A helical minibinder against a MarR family protein

The starting design is a 66-residue minibinder that lays its second and third helices against a MarR family protein from Acidithrix. All structures and binding outcomes described here come from computation, and none has been measured.

Target sequence: MLNEGIWLNQREQNAWRKFLTLNALLMSRLDADLVAAHSISLAEYEVLVHLSEALGGTMRMSALANACFVSRSGLTRRLEHMVAAGFVEKTTCPTDRRGMNATITPLGFDKLNEAAPTHVNGVRRYFLSKYDEADLDILTIFVDRPIEELESVAVATSECDSARCPSLS

Starting design: SFKEKIEELLQEALEAHENGASFEEQFERQSAIYKEIRSNEDLSEKEKVEFMYEVRGFFRKNIFRF

Computed backbone of the complex, before any changes:
Amino acid sequence: MLNEGIWLNQREQNAWRKFLTLNALLMSRLDADLVAAHSISLAEYEVLVHLSEALGGTMRMSALANACFVSRSGLTRRLEHMVAAGFVEKTTCPTDRRGMNATITPLGFDKLNEAAPTHVNGVRRYFLSKYDEADLDILTIFVDRPIEELESVAVATSECDSARCPSLS
Amino acid sequence: SFKEKIEELLQEALEAHENGASFEEQFERQSAIYKEIRSNEDLSEKEKVEFMYEVRGFFRKNIFRF
């Protein structure tokens, strides 16, 4: 063993670097395809998905930030183009002046619908098609292990955070 | 009524699905339904969103299956 518990061994480093490389290449390609074909980023596409699945097409900004795994200020920046393009509206909460809501518009639903085939095809072509059913089952098990712990730690450390995002509230 | 029109279009999409319609064909059906909703001047913006939410949910659950 090369380390005293603080350094990754060779096998760990190889697996970790492969994971980082896959994530960077995949996210970059999915983003580039959406931008080229539909003039929205992958990040904006994900906002549209979350809002489209919410009752009334509306989410509290804090809940949306949590769902997207970004800070509240990061979400606000992400929404600037979307509001300007008419895909999303921001409104104040009538009963809570500290609260802001984001609502998908009919144009936002249209944009999501136009973009979805490009995104789904990319996810399948660049990633999922490389695996058979058994591989996909194994992949699910492998990624669930760290996800379960990270979600457990978030619950244990988040007393002021009502959302199920590890660091957002 | 407009609601009945939308329900009829959704049933047509379901029948097409059962008859083997392609993913692309079904996405074009969903797009056409969205256009019907968007162009309806008798609907408020809130009503349009509610119809689009329901239509997207129907396709996801019954046709695309996520």

The binder's second helix follows the target helix that carries F109, D110, N113 and P117. Its third helix covers target P106 and F109 and reaches S52 through L55, where another target helix runs into a loop. Each candidate is made from the parent sequence, the best design so far.

The first candidate carries S31E, R38Y and V49A. In the parent, S31 hydrogen-bonds to target N113, R38 forms a salt bridge with target D110, and V49 rests against target T105, P106 and F109. The modelled interaction gets weaker, with no dependable placement for the binder. Losing a charge pair and shrinking a nonpolar contact may both contribute.

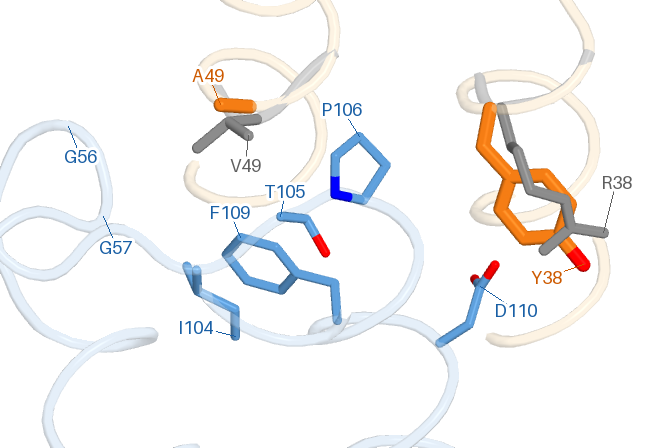
V49A and R38Y are overlaid on the parent's pose near target P106, F109 and D110, with old side chains gray, new ones orange and target residues blue. Here and below, any dashes link polar atoms that lie close in one sampled model; some don't hold up in repeat predictions, and the text doesn't count them.

Next come F27W, V49H and M52Y. Binder F27 lies against target N113, A116 and P117, while V49 and M52 share target P106 and F109. This combination weakens the modelled interaction and leaves the pose uncertain. All three replacements are bulkier, so crowding is plausible.

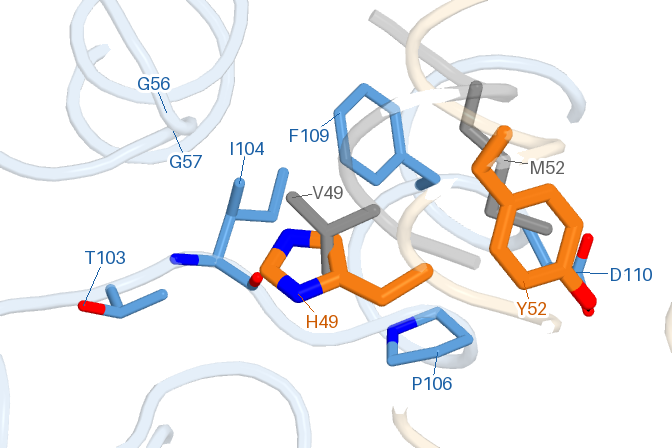
V49H and M52Y are shown with target I104, P106 and F109.

R38W, V49N, Y53K and R60L alter the salt bridges to target D110 and E53, the valine beside target P106, and the tyrosine lying along target E53, A54 and L55. The result is a weaker modelled interaction, without a clear docking arrangement. The arginines' charges or the nonpolar surfaces of the valine and tyrosine could be missed.

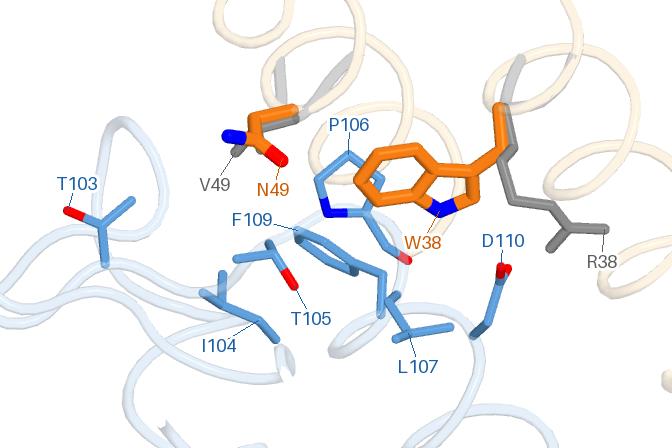
V49N and R38W are overlaid on the parent's pose beside target P106, F109 and D110.

Another candidate combines F27K, E45A, K48G and R60Y. These replace the ring near target P117, two side chains touching target P106, and the arginine paired with target E53. Again the modelled interaction is weaker, and the new contacts cannot be assigned. Lysine may cover proline poorly, and glycine may loosen the binder's third helix.

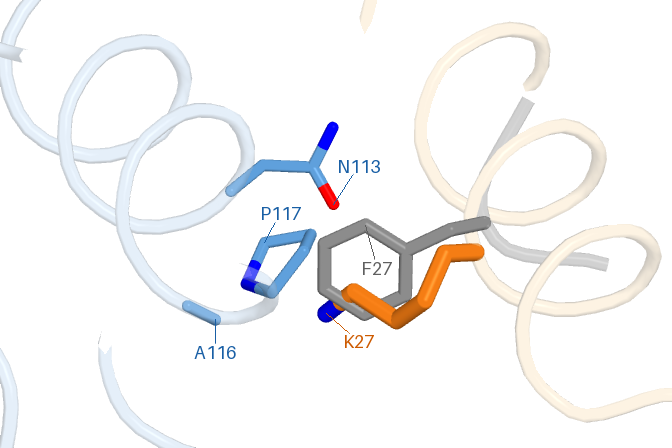
F27K is shown with target N113, A116 and P117.

Q30M, Y34L, V49R and R56K address the middle of the interface. Binder Q30 and Y34 touch target N113, and Y34, V49 and R56 surround target F109, with R56 also hydrogen-bonding to target S52. The modelled interaction weakens. No reliable pose emerges, though placing a long, charged arginine in the valine's largely nonpolar setting is one possible cost.

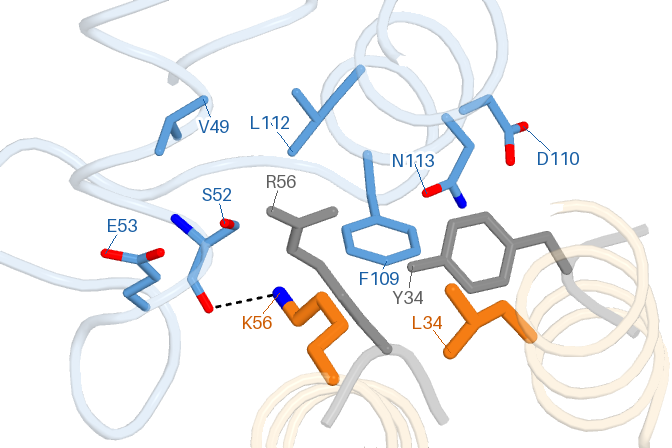
R56K and Y34L appear among target S52, F109, L112 and N113.

E45P, Y53L and R56I all fall in the third helix, at residues touching target P106, L55 and S52, respectively. They yield a weaker modelled interaction of uncertain geometry. Isoleucine cannot make the side-chain hydrogen bond to target S52, and leucine offers the loop no flat ring, either of which might matter.

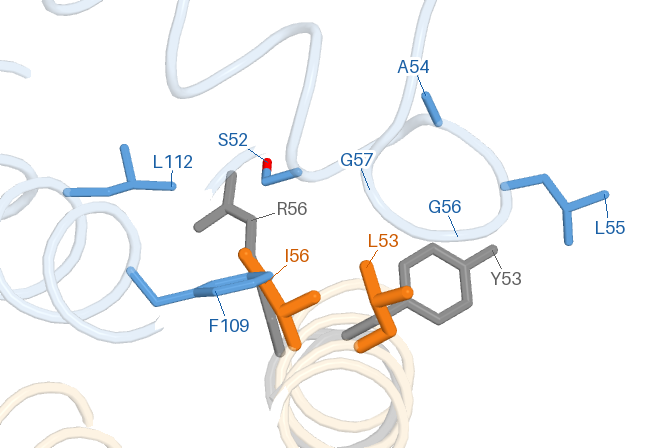
Y53L and R56I are shown with target S52, A54, L55 and F109.

With E45V, V49Y, R56K and R60Y, the edits reach two neighbours of target P106 and the arginines that engage target S52 and E53. The modelled interaction is weaker here too, and the binder's position is unresolved. Tyrosine may be too large for the valine's space, although the accompanying edits cloud that reading.

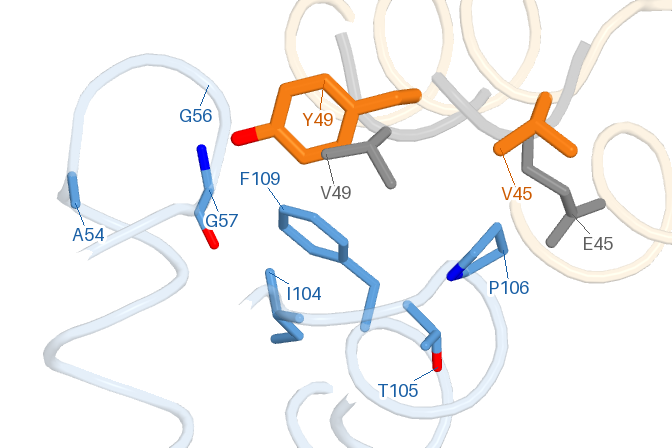
V49Y and E45V are drawn beside target T105, P106 and F109.

The following candidate has F23L, Y34W and M52V. Binder F23 has no persistent partner, whereas Y34 and M52 both lean on target F109. The edits make the modelled interaction weaker, with no trustworthy pose to inspect. Enlarging one neighbour of that ring while shortening another may spoil the fit.

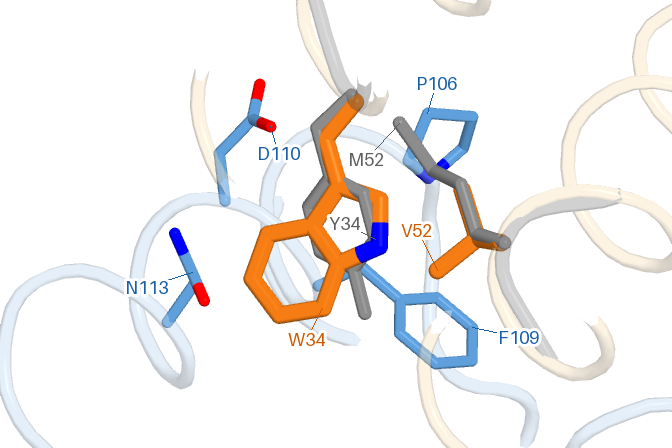
Y34W and M52V are overlaid on the parent's pose near target P106, F109 and N113.

S31G, Y53W and R56H, still made on the starting design, change the hydrogen-bond partners of target N113 and S52 and the tyrosine along the target loop. The modelled interaction gets much stronger, and this candidate becomes the parent sequence.

Binder W53 hydrogen-bonds to the backbone of target S52 and A54 and spreads across target A54, L55, G56 and F109. H56 preserves the bond to target S52. G31 only grazes target N113, which now bonds to binder Q30 and the backbone of F27. Some packing is lost, by R38 on target D110 and by E45 and K48 on target P106. The larger ring probably helps by spanning the loop and the adjacent helix, and glycine may allow a closer approach, but no edit is tested alone.

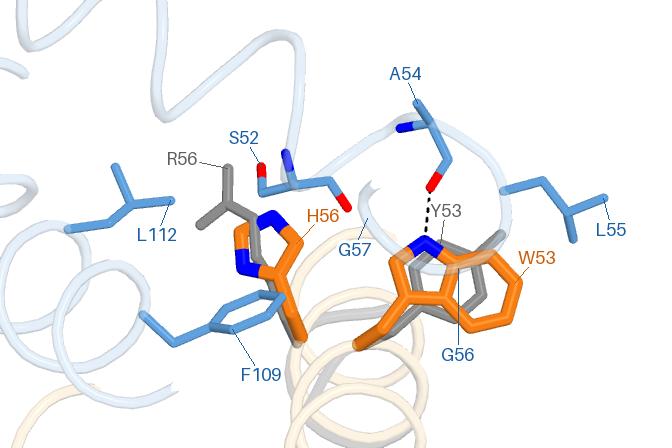
Y53W and R56H are shown with target S52, A54, L55, G56 and F109.

On this parent, F27L, Y34I, W53Y and E54L replace the rings contacting target P117, N113 and the loop, plus a glutamate with no lasting contact. The modelled interaction becomes much weaker, and a well-defined pose is lost. Reduced aromatic surface on both binder helices is a likely cause.

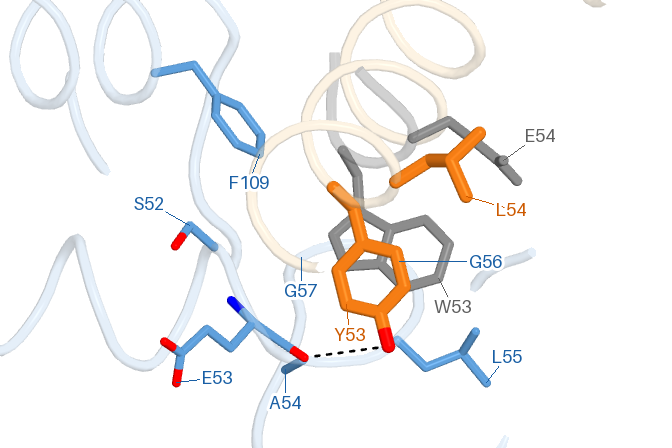
W53Y and E54L appear beside target S52 through G57 and F109.

F27Y, Y34F and F66Q add a hydroxyl to the ring on target A116 and P117, remove one from the ring on target F109 and N113, and change the binder's terminal residue, which has no regular partner. A stronger modelled interaction results, and all three edits pass into the parent sequence. Both rings keep their partners, and Q66 stays unengaged. Binder H56 gains contact with target L112 but loses its bond to target S52. These contacts do not readily explain the gain.

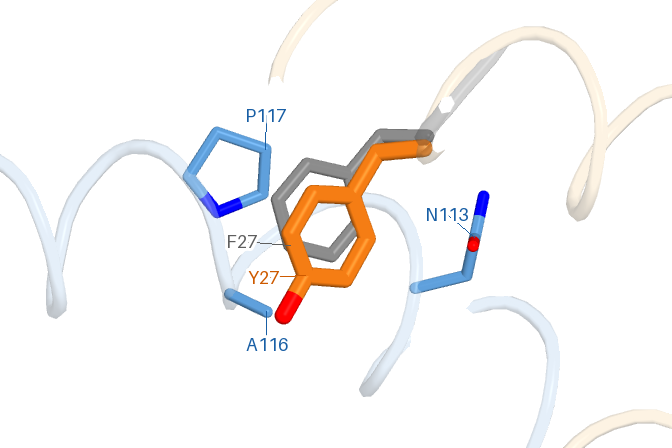
F27Y is drawn with target N113, A116 and P117.

The next edits are G31N, F34I and W53Y. In the parent, G31 brushes target N113, F34 meets target F109 and N113, and W53 grips the target loop. The modelled interaction weakens sharply, leaving no credible placement. Isoleucine at 34 with tyrosine at 53 has now accompanied two large losses, which suggests that one or both of the parent's rings matter. Asparagine at 31 may add crowding.

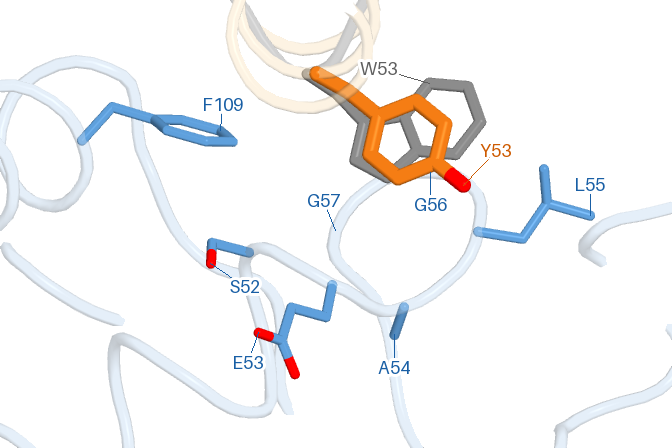
W53Y is shown against target S52, A54, L55, G56 and F109.

F23N, E24L, E45Q and H56N follow. In the current parent, F23 touches target P117, V120 and N121, and E24 hydrogen-bonds to that same N121. E45 skims target P106, and H56 sits against target S52, F109 and L112. The modelled interaction gets stronger, making this the new parent sequence.

Binder L24 now rests on target P117 and Q45 on target P106, while N56 restores the hydrogen bond to target S52 and still touches F109. N23 has no stable contact, and Q30 loses its packing against target N113. The new proline contacts and the recovered bond plausibly outweigh those losses.

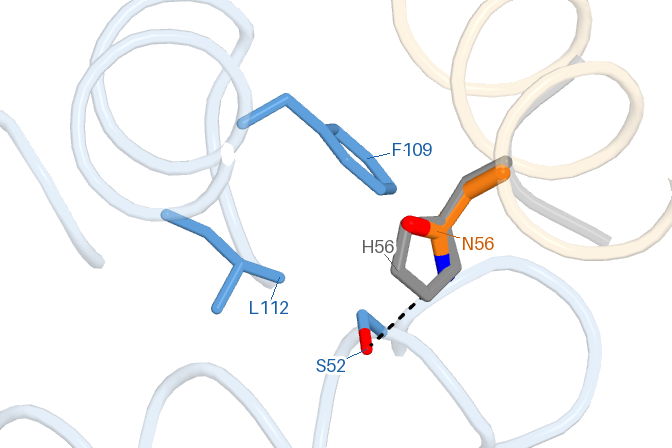
H56N is shown with target S52, F109 and L112.

N23E, E50Q and N56H change two binder residues without regular contacts and the asparagine bonded to target S52. The modelled interaction is essentially unchanged, so the parent is retained. E23 forms a salt bridge with target R124, Q50 just reaches target G56, and H56 keeps the bond to target S52. Histidine and asparagine seem able to fill the same role, and an added salt bridge at the rim need not bring a net gain.

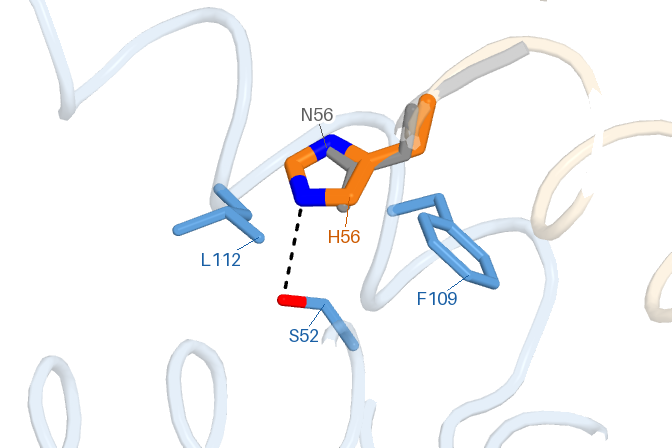
N56H is drawn beside target S52, F109 and L112.

L24Q, Q45Y and R60K replace side chains resting on target P117, P106 and E53, respectively. The modelled interaction comes out weaker. Y45 gains a hydrogen bond to target E89 and K60 a salt bridge to target E53, but Q24 scarcely reaches target P117 and V49 loses contact with target T105. Polar pairings must compete with water, and here they may not repay the lost packing.

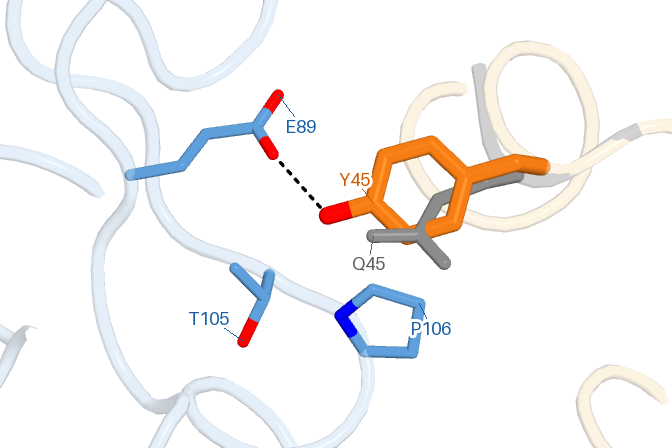
Q45Y appears with target E89, T105 and P106.

Y27Q, Q30N and W53I alter the ring on target A116 and P117, the glutamine bonded to target N113, and the tryptophan on the target loop. The modelled interaction is far weaker, and no convincing pose remains. Removing two aromatic surfaces is a likely reason, and the shorter amide may also fall short of its partner.

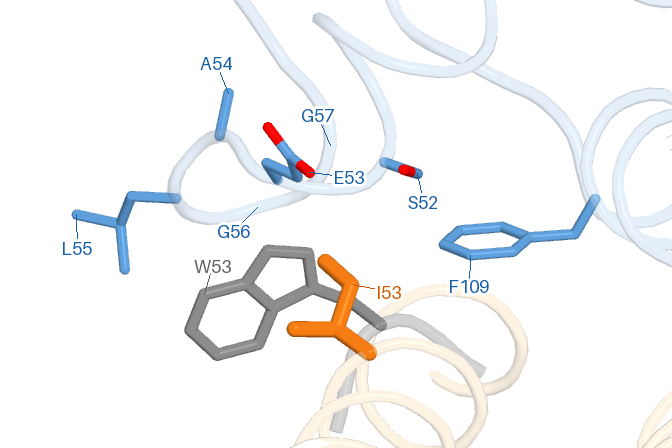
W53I is shown beside target S52, A54, L55, G56 and F109.

The best design overall carries F23N, E24L, F27Y, S31G, Y34F, E45Q, Y53W, R56N and F66Q relative to the start, and its modelled interaction is much stronger than the starting design's.

Final design: SFKEKIEELLQEALEAHENGASNLEQYERQGAIFKEIRSNEDLSQKEKVEFMWEVNGFFRKNIFRQ

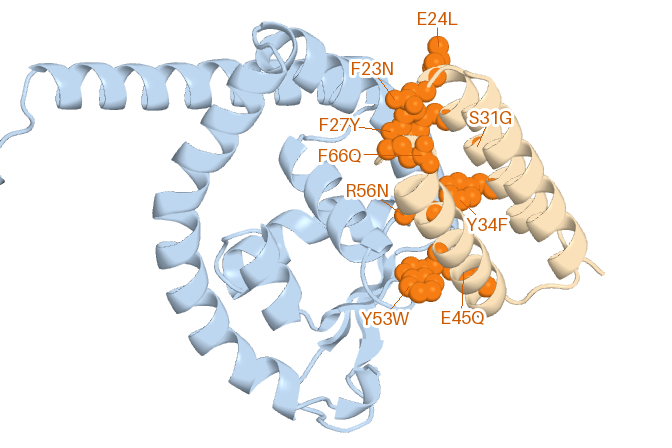
The final complex has the target in pale blue and the binder in pale orange, with side chains that differ from the start as orange spheres.

The predictions favor a binder that surrounds target F109 with nonpolar side chains and hydrogen-bonds to the groups nearby, although grouped edits make each position's role an inference. On the third helix, they favor tryptophan at 53 for the target loop and its backbone, valine at 49 and methionine at 52 over target P106, and a compact hydrogen-bonding residue, asparagine or histidine, at 56 facing target S52. On the second helix, they favor phenylalanine or tyrosine at 27 and 34, leucine at 24 against target P117, and glutamine at 30 with glycine at 31 beside target N113. Binder R38 and R65 complete the interface by pairing with target D110 and E53.

The predictions disfavor combinations that shrink binder W53, take the rings from 27 or 34, or replace V49 or M52. They also give little support for trading nonpolar packing for extra polar contacts at the rim.